The target was a helix-turn-helix domain protein from Pedobacter, or possibly one domain of it. The site comprised two helical segments and their adjoining loops, and the binder was a nanobody (VHH), numbered sequentially along its chain.

Target sequence: MNDSTGKKIKMLRRQKKWAQKDMAGMLDISVPAYSKIECEITDINITRLIQVADVLGVEPCTLLPGHNGDDLLKEENKKLKEKLQYVEKEMMNLQAKLIGMYEAR

Starting nanobody: QVQLQESGGGLVQAGGSLRLSCVASGRTFSITQWVWFRQAPGKERKFVAAINDYSIKYAESVKGRFTISRDNAKNTVHLQMNSLKPEDTAVYYCHSQDRRTLENYWGKGTQVTVSS

Predicted complex (target, then binder):
């Protein structure tokens, strides 16, 4: 998926459950100025891009259009979460079987 | 499951100091980003201070009075709050991100009350 820089920034902010005002506060800019960054009204300069990436906890390159390194990490994270959920489900199933065997005695 | 637990809150007189801590427990890999927020009753949550591998940032209202620090080996962040004012009264929340998993965590908060 080839999201724009502003869309990537918005997605990452929303994953953190942060409001635009939280981002604006950490960047020391106004909320309207931050909103323009997410809406891509003007090109973001390199200095600002680095500051935004720092606040979001990602490498600046992941915010560039066409970069898919973040997608690889998301896919790996998804696979690990699915594996964890599977193991937890199997553990719950085994526990239920043990309880059922005990109660049937 | 990762859990964040804040501690160190309480009641203090204006001009006093408190030190908050937040500890991450559970299956963590690389927690390097920490943020403190605060929320007064009936008001919106506000940014207070942040620390990561590259920088430390403070809200203007707390600069010079608050100091954020961390101990990555113990998965702990601290907020030293000096020269406290009644307007610092709020529930303080910590937030962290694990850089490897990209998961984000929130604590339940600790109350800080500053009396005049």
């Amino acid at each position: 998926m080839n999201d724009s820089t502003g869309k990537k920034i918005k997605m990452l902010r929303r994953q953190k459950k942060w409001a635009q005002k939280d981002m604006a506060g950490m960047l020391d800019i106004s909320v309207p100025a931050y909103s323009k960054i997410e809406c891509e009204i003007t090109d973001i300069n390199i200095t600002r891009l680095i500051q935004v990436a720092d606040v979001l906890g990602v490498e600046p390159c992941t915010l560039l259009p066409g970069h898919n390194g973040d997608d690889l990490l998301k896919e790996e994270n998804k696979k690990l979460k699915e594996k964890l959920q599977y193991v937890e489900k199997e553990m719950m199933n085994l526990q239920a079987k043990l309880i059922g065997m005990y109660e049937a005695r | 499951q990762v859990q964040l637990q804040e501690s160190g809150g309480g009641l203090v007189q204006a001009g006093g100091s408190l030190r908050l801590s937040c500890v991450a427990s559970g299956r963590t890999f690389s927690i390097t980003q920490w943020v403190w927020f605060r929320q007064a009753p009936g008001k919106e949550r506000k940014f207070v201070a942040a620390i990561n591998d590259y920088s430390i940032k403070y809200a203007e209202s707390v600069k010079g009075r608050f100091t954020i620090s961390r101990d990555n080996a113990k998965n702990t962040v601290h907020l030293q709050m000096n020269s406290l004012k009644p307007e610092d009264t709020a529930v303080y929340y910590c937030h962290s991100q694990d850089r490897r998993t990209l998961e984000n965590y929130w604590g339940k908060g600790t109350q800080v009350t500053v009396s005049s």

The nanobody initially covered target Lys16, Trp18, Asp22 and Met26 using framework and CDR residues, while CDR2 met target Asp54. All structures and binding effects described here were predicted by computation, not measured. Each variant was built on and compared with the parent sequence, the best design up to that point.

## Variant 1

T32V/D53E/L102Q was predicted to bind more tightly than the parent sequence. In CDR1, position 32 made no stable contact as either threonine or valine. In CDR2, Glu53 gained a backbone hydrogen bond to target Asp54. In CDR3, Leu102 had rested against target Leu73, whereas Gln102 only grazed Gly57 and Val58.

Binder Gln33 also settled against target Trp18, and binder Phe47 gained packing and a backbone hydrogen bond with target Asp22. These gains may have outweighed the loss of the binder's Arg27 salt bridge and Asn52 hydrogen bonds. No single mutation could be credited, and all three were carried forward.

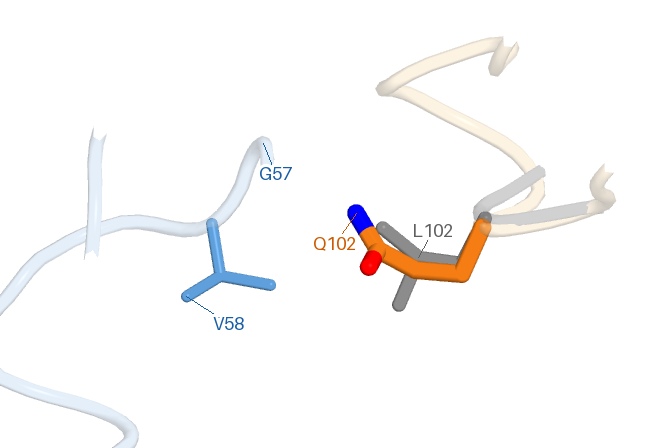
L102Q near target Gly57 and Val58, with the old binder laid onto the new pose, the old side chain gray, the new one orange and target residues blue. In every panel, a dashed line is a polar contact in that particular model; some don't hold up in repeat predictions, and the text doesn't count them.

## Variant 2

For F29D/Q33G/K57R, predicted binding was lower. Position 29 in CDR1 had no lasting contact before or after. Binder Gln33 had hydrogen-bonded to target Lys16 and the Val55 backbone while packing against Trp18, and glycine did none of this. Position 57 in CDR2 moved from target Met26 to Val55 as the pose shifted. Removal of the glutamine side chain was a plausible cause, though not isolated here. The parent sequence was retained.

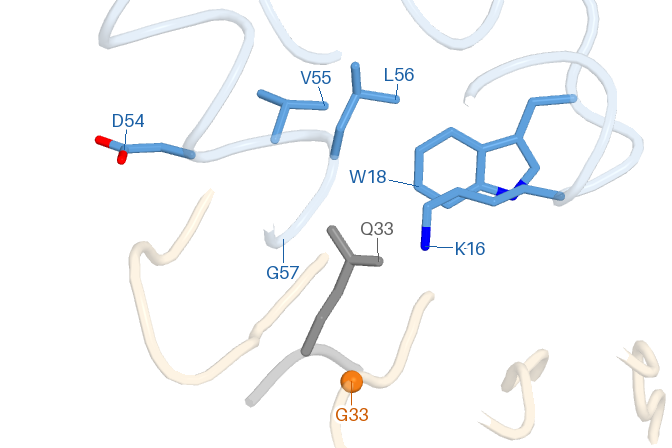
Q33G with target Lys16, Trp18 and Asp54 through Gly57.

## Variant 3

Following Y54N, predicted binding was enhanced. This CDR2 residue kept its backbone hydrogen bond to target Asp54 but gave up the ring's packing against it. A small polar side chain may have suited the neighboring carboxylate better. Elsewhere, binder Glu44 gained a salt bridge to target Lys21, while binder Glu53 and Gln97 lost hydrogen bonds to target Asp54 and Lys16, respectively. Y54N joined the parent sequence.

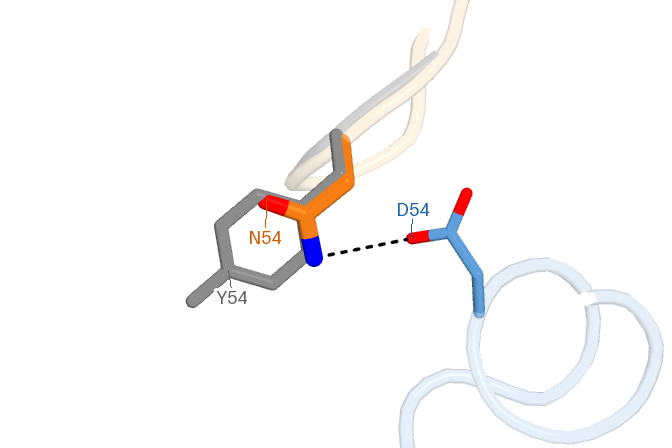
Y54N beside target Asp54, with the old binder laid onto the new pose.

## Variant 4

With N54D/S55Q/R100Y present, the binder's hold was expected to loosen greatly. Binder positions 54 and 55 had both hydrogen-bonded to target Asp54. The new aspartate lost contact, and the longer glutamine only brushed that residue. Position 100 in CDR3 remained without a stable partner. Binder Phe47 also came away from target Asp22. The contacts pointed toward the CDR2 mutations without distinguishing between them, and the variant was dropped.

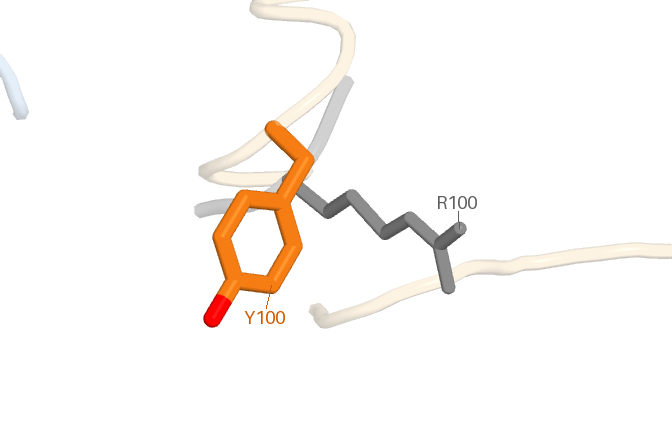
R100Y, with no target residue close enough to be drawn.

## Variant 5

Predicted affinity after S55D was sharply reduced. The hydroxyl of binder Ser55 could donate a hydrogen bond to target Asp54, whereas aspartate offered a like charge and made only marginal contact. Repulsion and the lost bond were probable causes. The binder's Gln33–Trp18 and Phe47–Asp22 contacts with the target disappeared as well, and a new salt bridge from binder Arg45 to target Asp22 did not compensate. Ser55 was kept.

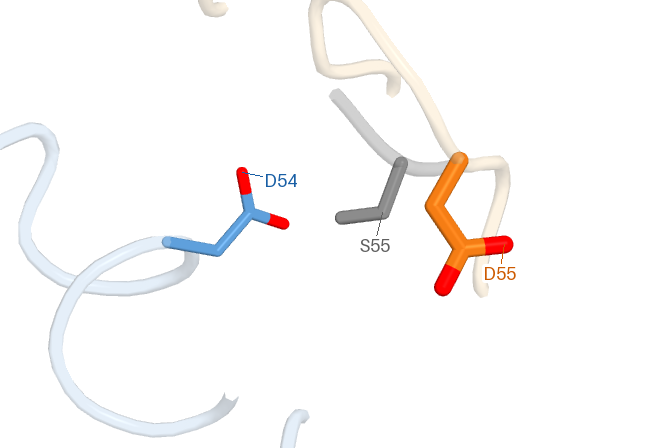
S55D beside target Asp54.

## Variant 6

R100K was predicted to bind about as well as the parent sequence. The arginine had no persistent partner, and the lysine only skimmed target Asn77. Exchanging one flexible, positive side chain for another at the edge of the interface apparently mattered little. The mutation was not adopted.

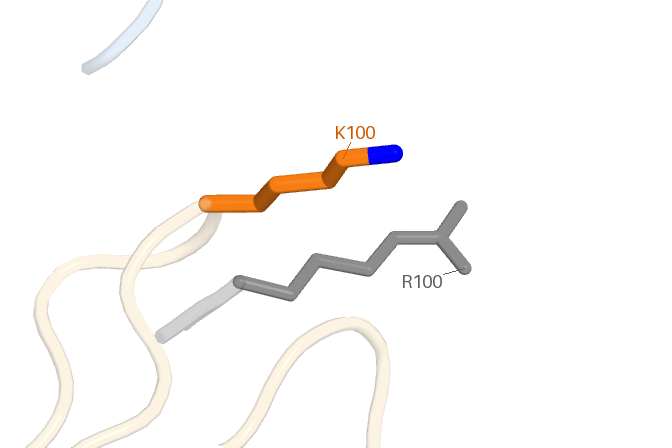
R100K, with no target residue near enough to be shown.

## Variant 7

For N52Y, computed binding was much lower. Binder Asn52 in CDR2 had lain against target Asp54, but the tyrosine lay against Val55 instead. Despite several new contacts, binder Gln33 left target Trp18 and binder Phe47 left target Asp22. The large ring probably could not be accommodated without unseating the rest of the binding face. Asn52 was retained.

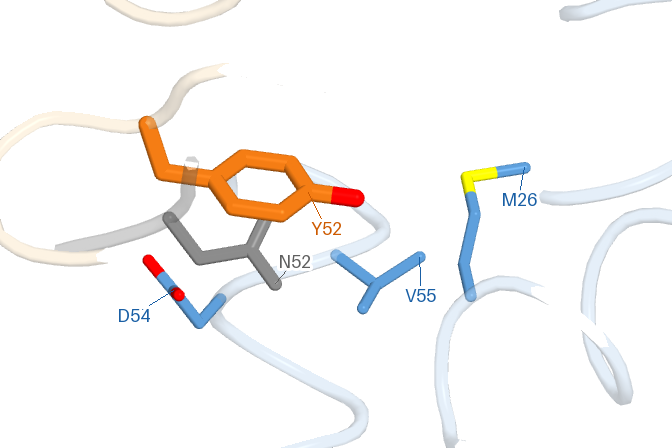
N52Y with target Met26, Asp54 and Val55.

## Variant 8

Following Q33L/V35F/K57Q, predicted binding was greatly reduced, and no reliable binding pose emerged. In the parent sequence, binder Gln33 had linked target Lys16, Trp18 and Val55, binder Val35 had packed against Trp18, and binder Lys57 against Met26. The mutations removed a hydrogen-bonding amide and added bulk beside the tryptophan, but without a pose their effects could not be traced. None was carried forward.

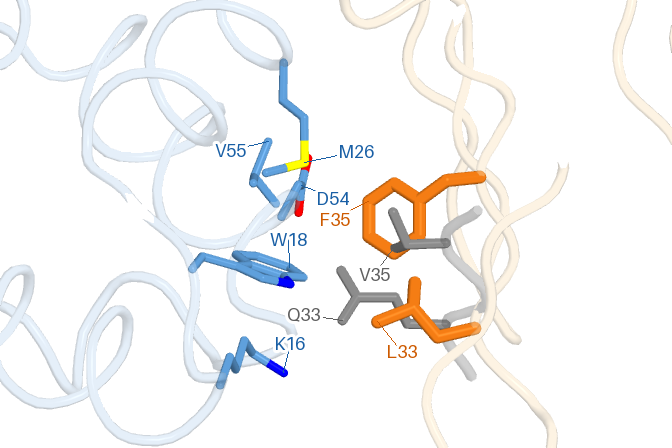
Q33L/V35F with target Lys16, Trp18, Met26, Asp54 and Val55.

## Variant 9

With V35L/H95F/N104S present, the binder's hold was predicted to weaken severely, and the nanobody adopted a different pose. Binder Val35 and the CDR3 residues His95 and Asn104 had together engaged target Trp18 and Lys16. Leu35 now made glancing contact with target Leu49 and Leu64, Phe95 packed against Leu64, and Ser104 against Pro65. The original site seemed to require a particular fit of size and polarity that extra hydrophobicity could not replace. The parent sequence stood.

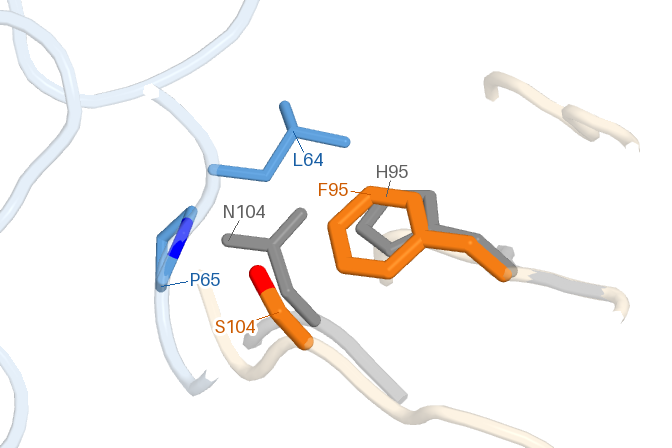
H95F/N104S with target Leu64 and Pro65, the old binder laid onto the new pose.

## Variant 10

Predicted affinity after N54E was essentially unchanged. The glutamate preserved the backbone hydrogen bond to target Asp54 and also packed against it. Negative charge was therefore tolerated at this binder position, perhaps because the long side chain could hold its carboxylate away from the target's. This argued against charge at position 54 as the sole explanation for variant 4. Asn54 remained in the binder.

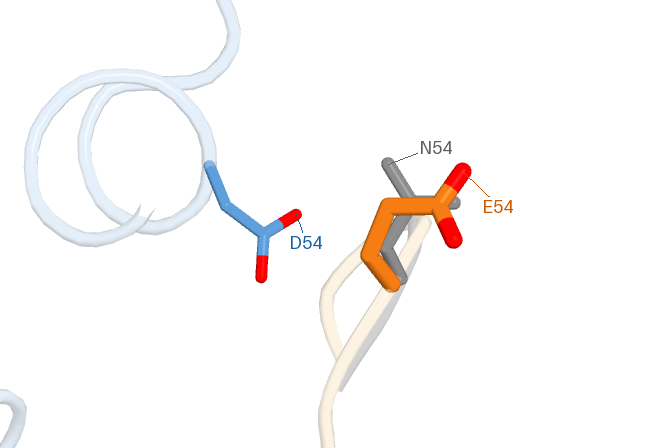
N54E beside target Asp54.

## Variant 11

Q33L alone was predicted to bind far more weakly than the parent sequence. Leucine still packed against target Trp18 but could not reproduce the glutamine's hydrogen bonds to Lys16 and the Val55 backbone. Binder Phe47 again lost target Asp22. A side chain of similar size was thus insufficient, suggesting that the amide helped fix the nanobody in place. The mutation was discarded.

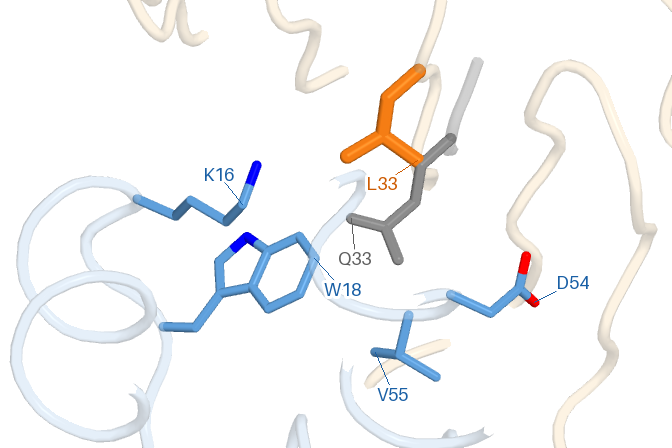
Q33L with target Lys16, Trp18, Asp54 and Val55.

## Variant 12

For N104W, predicted binding was far lower, and the binder could not be placed with confidence. Binder Asn104 had both packed against and hydrogen-bonded to target Lys16. Tryptophan lacked the amide oxygen that can accept a bond from lysine, and its ring may have been too large for the space. Asn104 was kept.

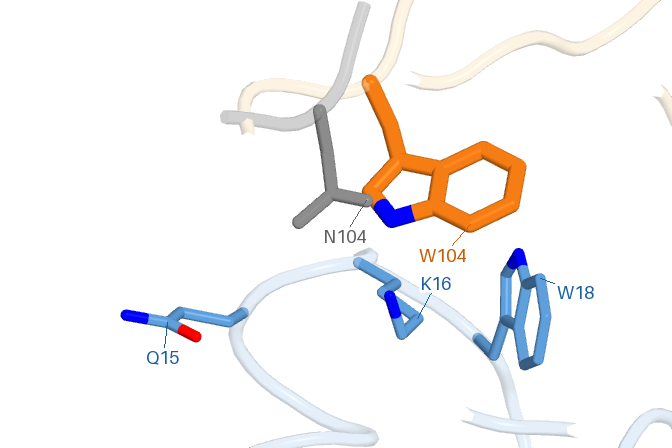
N104W with target Gln15, Lys16 and Trp18.

## Variant 13

Following Q33E, computed binding fell steeply, with no dependable pose. Glutamate matched the shape of glutamine and might in principle have paired with target Lys16. However, it could not donate a hydrogen bond to the target's Val55 backbone, and it would have placed a charge beside Trp18. Together with Q33L, this suggested a need for a neutral group able to both donate and accept. Gln33 was retained.

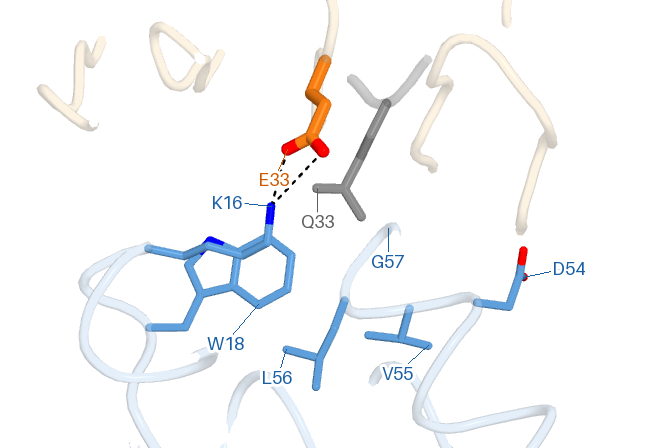
Q33E with target Lys16, Trp18 and Asp54 through Gly57.

## Variant 14

With E103K present, the binder's hold was expected to stay about the same. Glu103 in CDR3 had formed a salt bridge with target Lys81 in the starting design, but had no stable contact in the parent sequence. Lysine had none either, which probably explained the tolerance of a charge reversal. It was not carried forward.

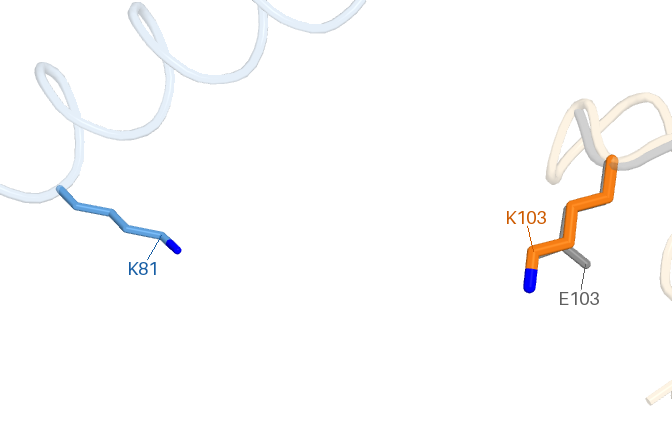
E103K with target Lys81.

## Variant 15

Predicted affinity after N54V was greatly reduced. The backbone hydrogen bond to target Asp54 was lost, leaving only slight contact, and the salt bridge from binder Glu44 to target Lys21 also disappeared. Tyrosine, asparagine and glutamate had all supported that backbone bond. Valine, which branches close to the main chain, may have disfavored the necessary CDR2 conformation. The parent sequence was unchanged.

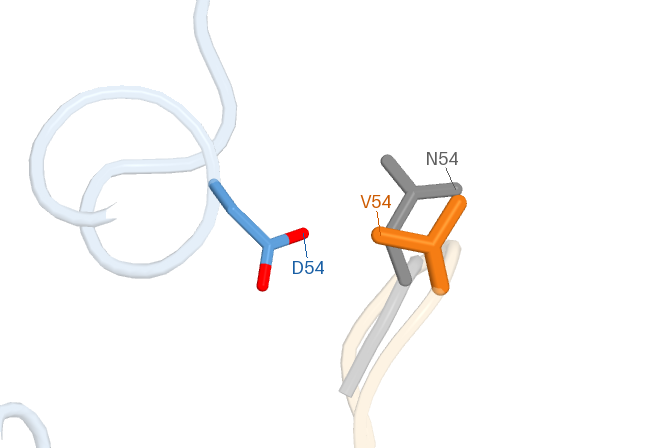
N54V beside target Asp54.

## Variant 16

Q97Y was predicted to bind more tightly than the parent sequence. Gln97 in CDR3 had hydrogen-bonded to the backbone of target Leu56 and packed against Gly57. Tyrosine gave up the bond but kept the packing, and binder Val32 now reached Gly57 too. Because glycine leaves the backbone exposed, a flat ring may have covered this loop more effectively. The mutation was adopted.

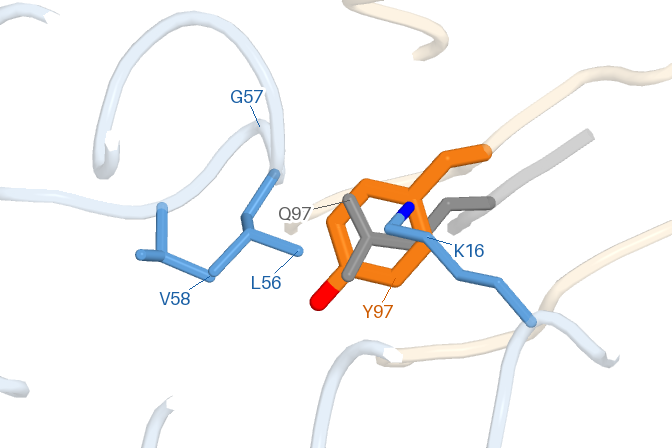
Q97Y with target Lys16, Leu56, Gly57 and Val58.

## Final design and interface preferences

The best design combined T32V/D53E/Y54N/Q97Y/L102Q. It was predicted to bind far better than the starting nanobody, with a confidently modelled interface.

Final sequence: QVQLQESGGGLVQAGGSLRLSCVASGRTFSIVQWVWFRQAPGKERKFVAAINENSIKYAESVKGRFTISRDNAKNTVHLQMNSLKPEDTAVYYCHSYDRRTQENYWGKGTQVTVSS

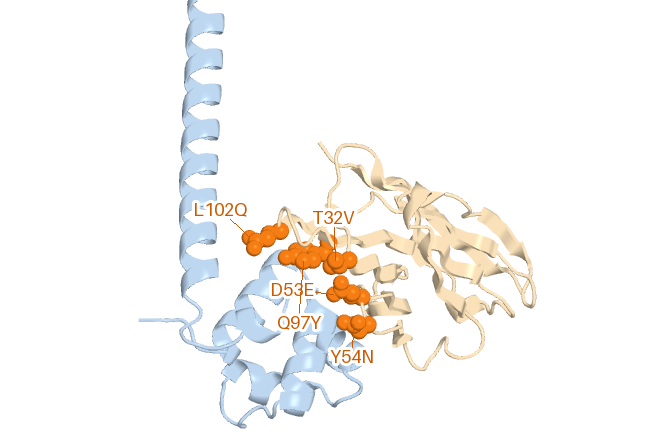
The final complex, with the target pale blue, the binder pale orange and side chains differing from the start as orange spheres.

The predictions favored a close fit around target Lys16 and Trp18, with neutral amides at binder positions 33 and 104 and packing from Val35, Phe37, His95 and Trp106. Binder Phe47 covered target Asp22, Gly25 and Met26, and loss of its Asp22 contacts recurred among variants predicted to be weaker. At target Asp54, the predictions favored compact polar CDR2 residues: Asn52, the hydroxyl of Ser55, and a residue such as asparagine at position 54 that preserved the backbone hydrogen bond. At target Gly57, they favored an aromatic ring at binder position 97, alongside Val32 and the salt bridge from binder Arg99 to target Glu59.

Binder positions 100 and 103 tolerated the substitutions made there alone. The predictions disfavored leucine or glutamate at position 33, large rings at 52 or 104, valine at 54, and a negative charge at 55 facing the target's aspartate.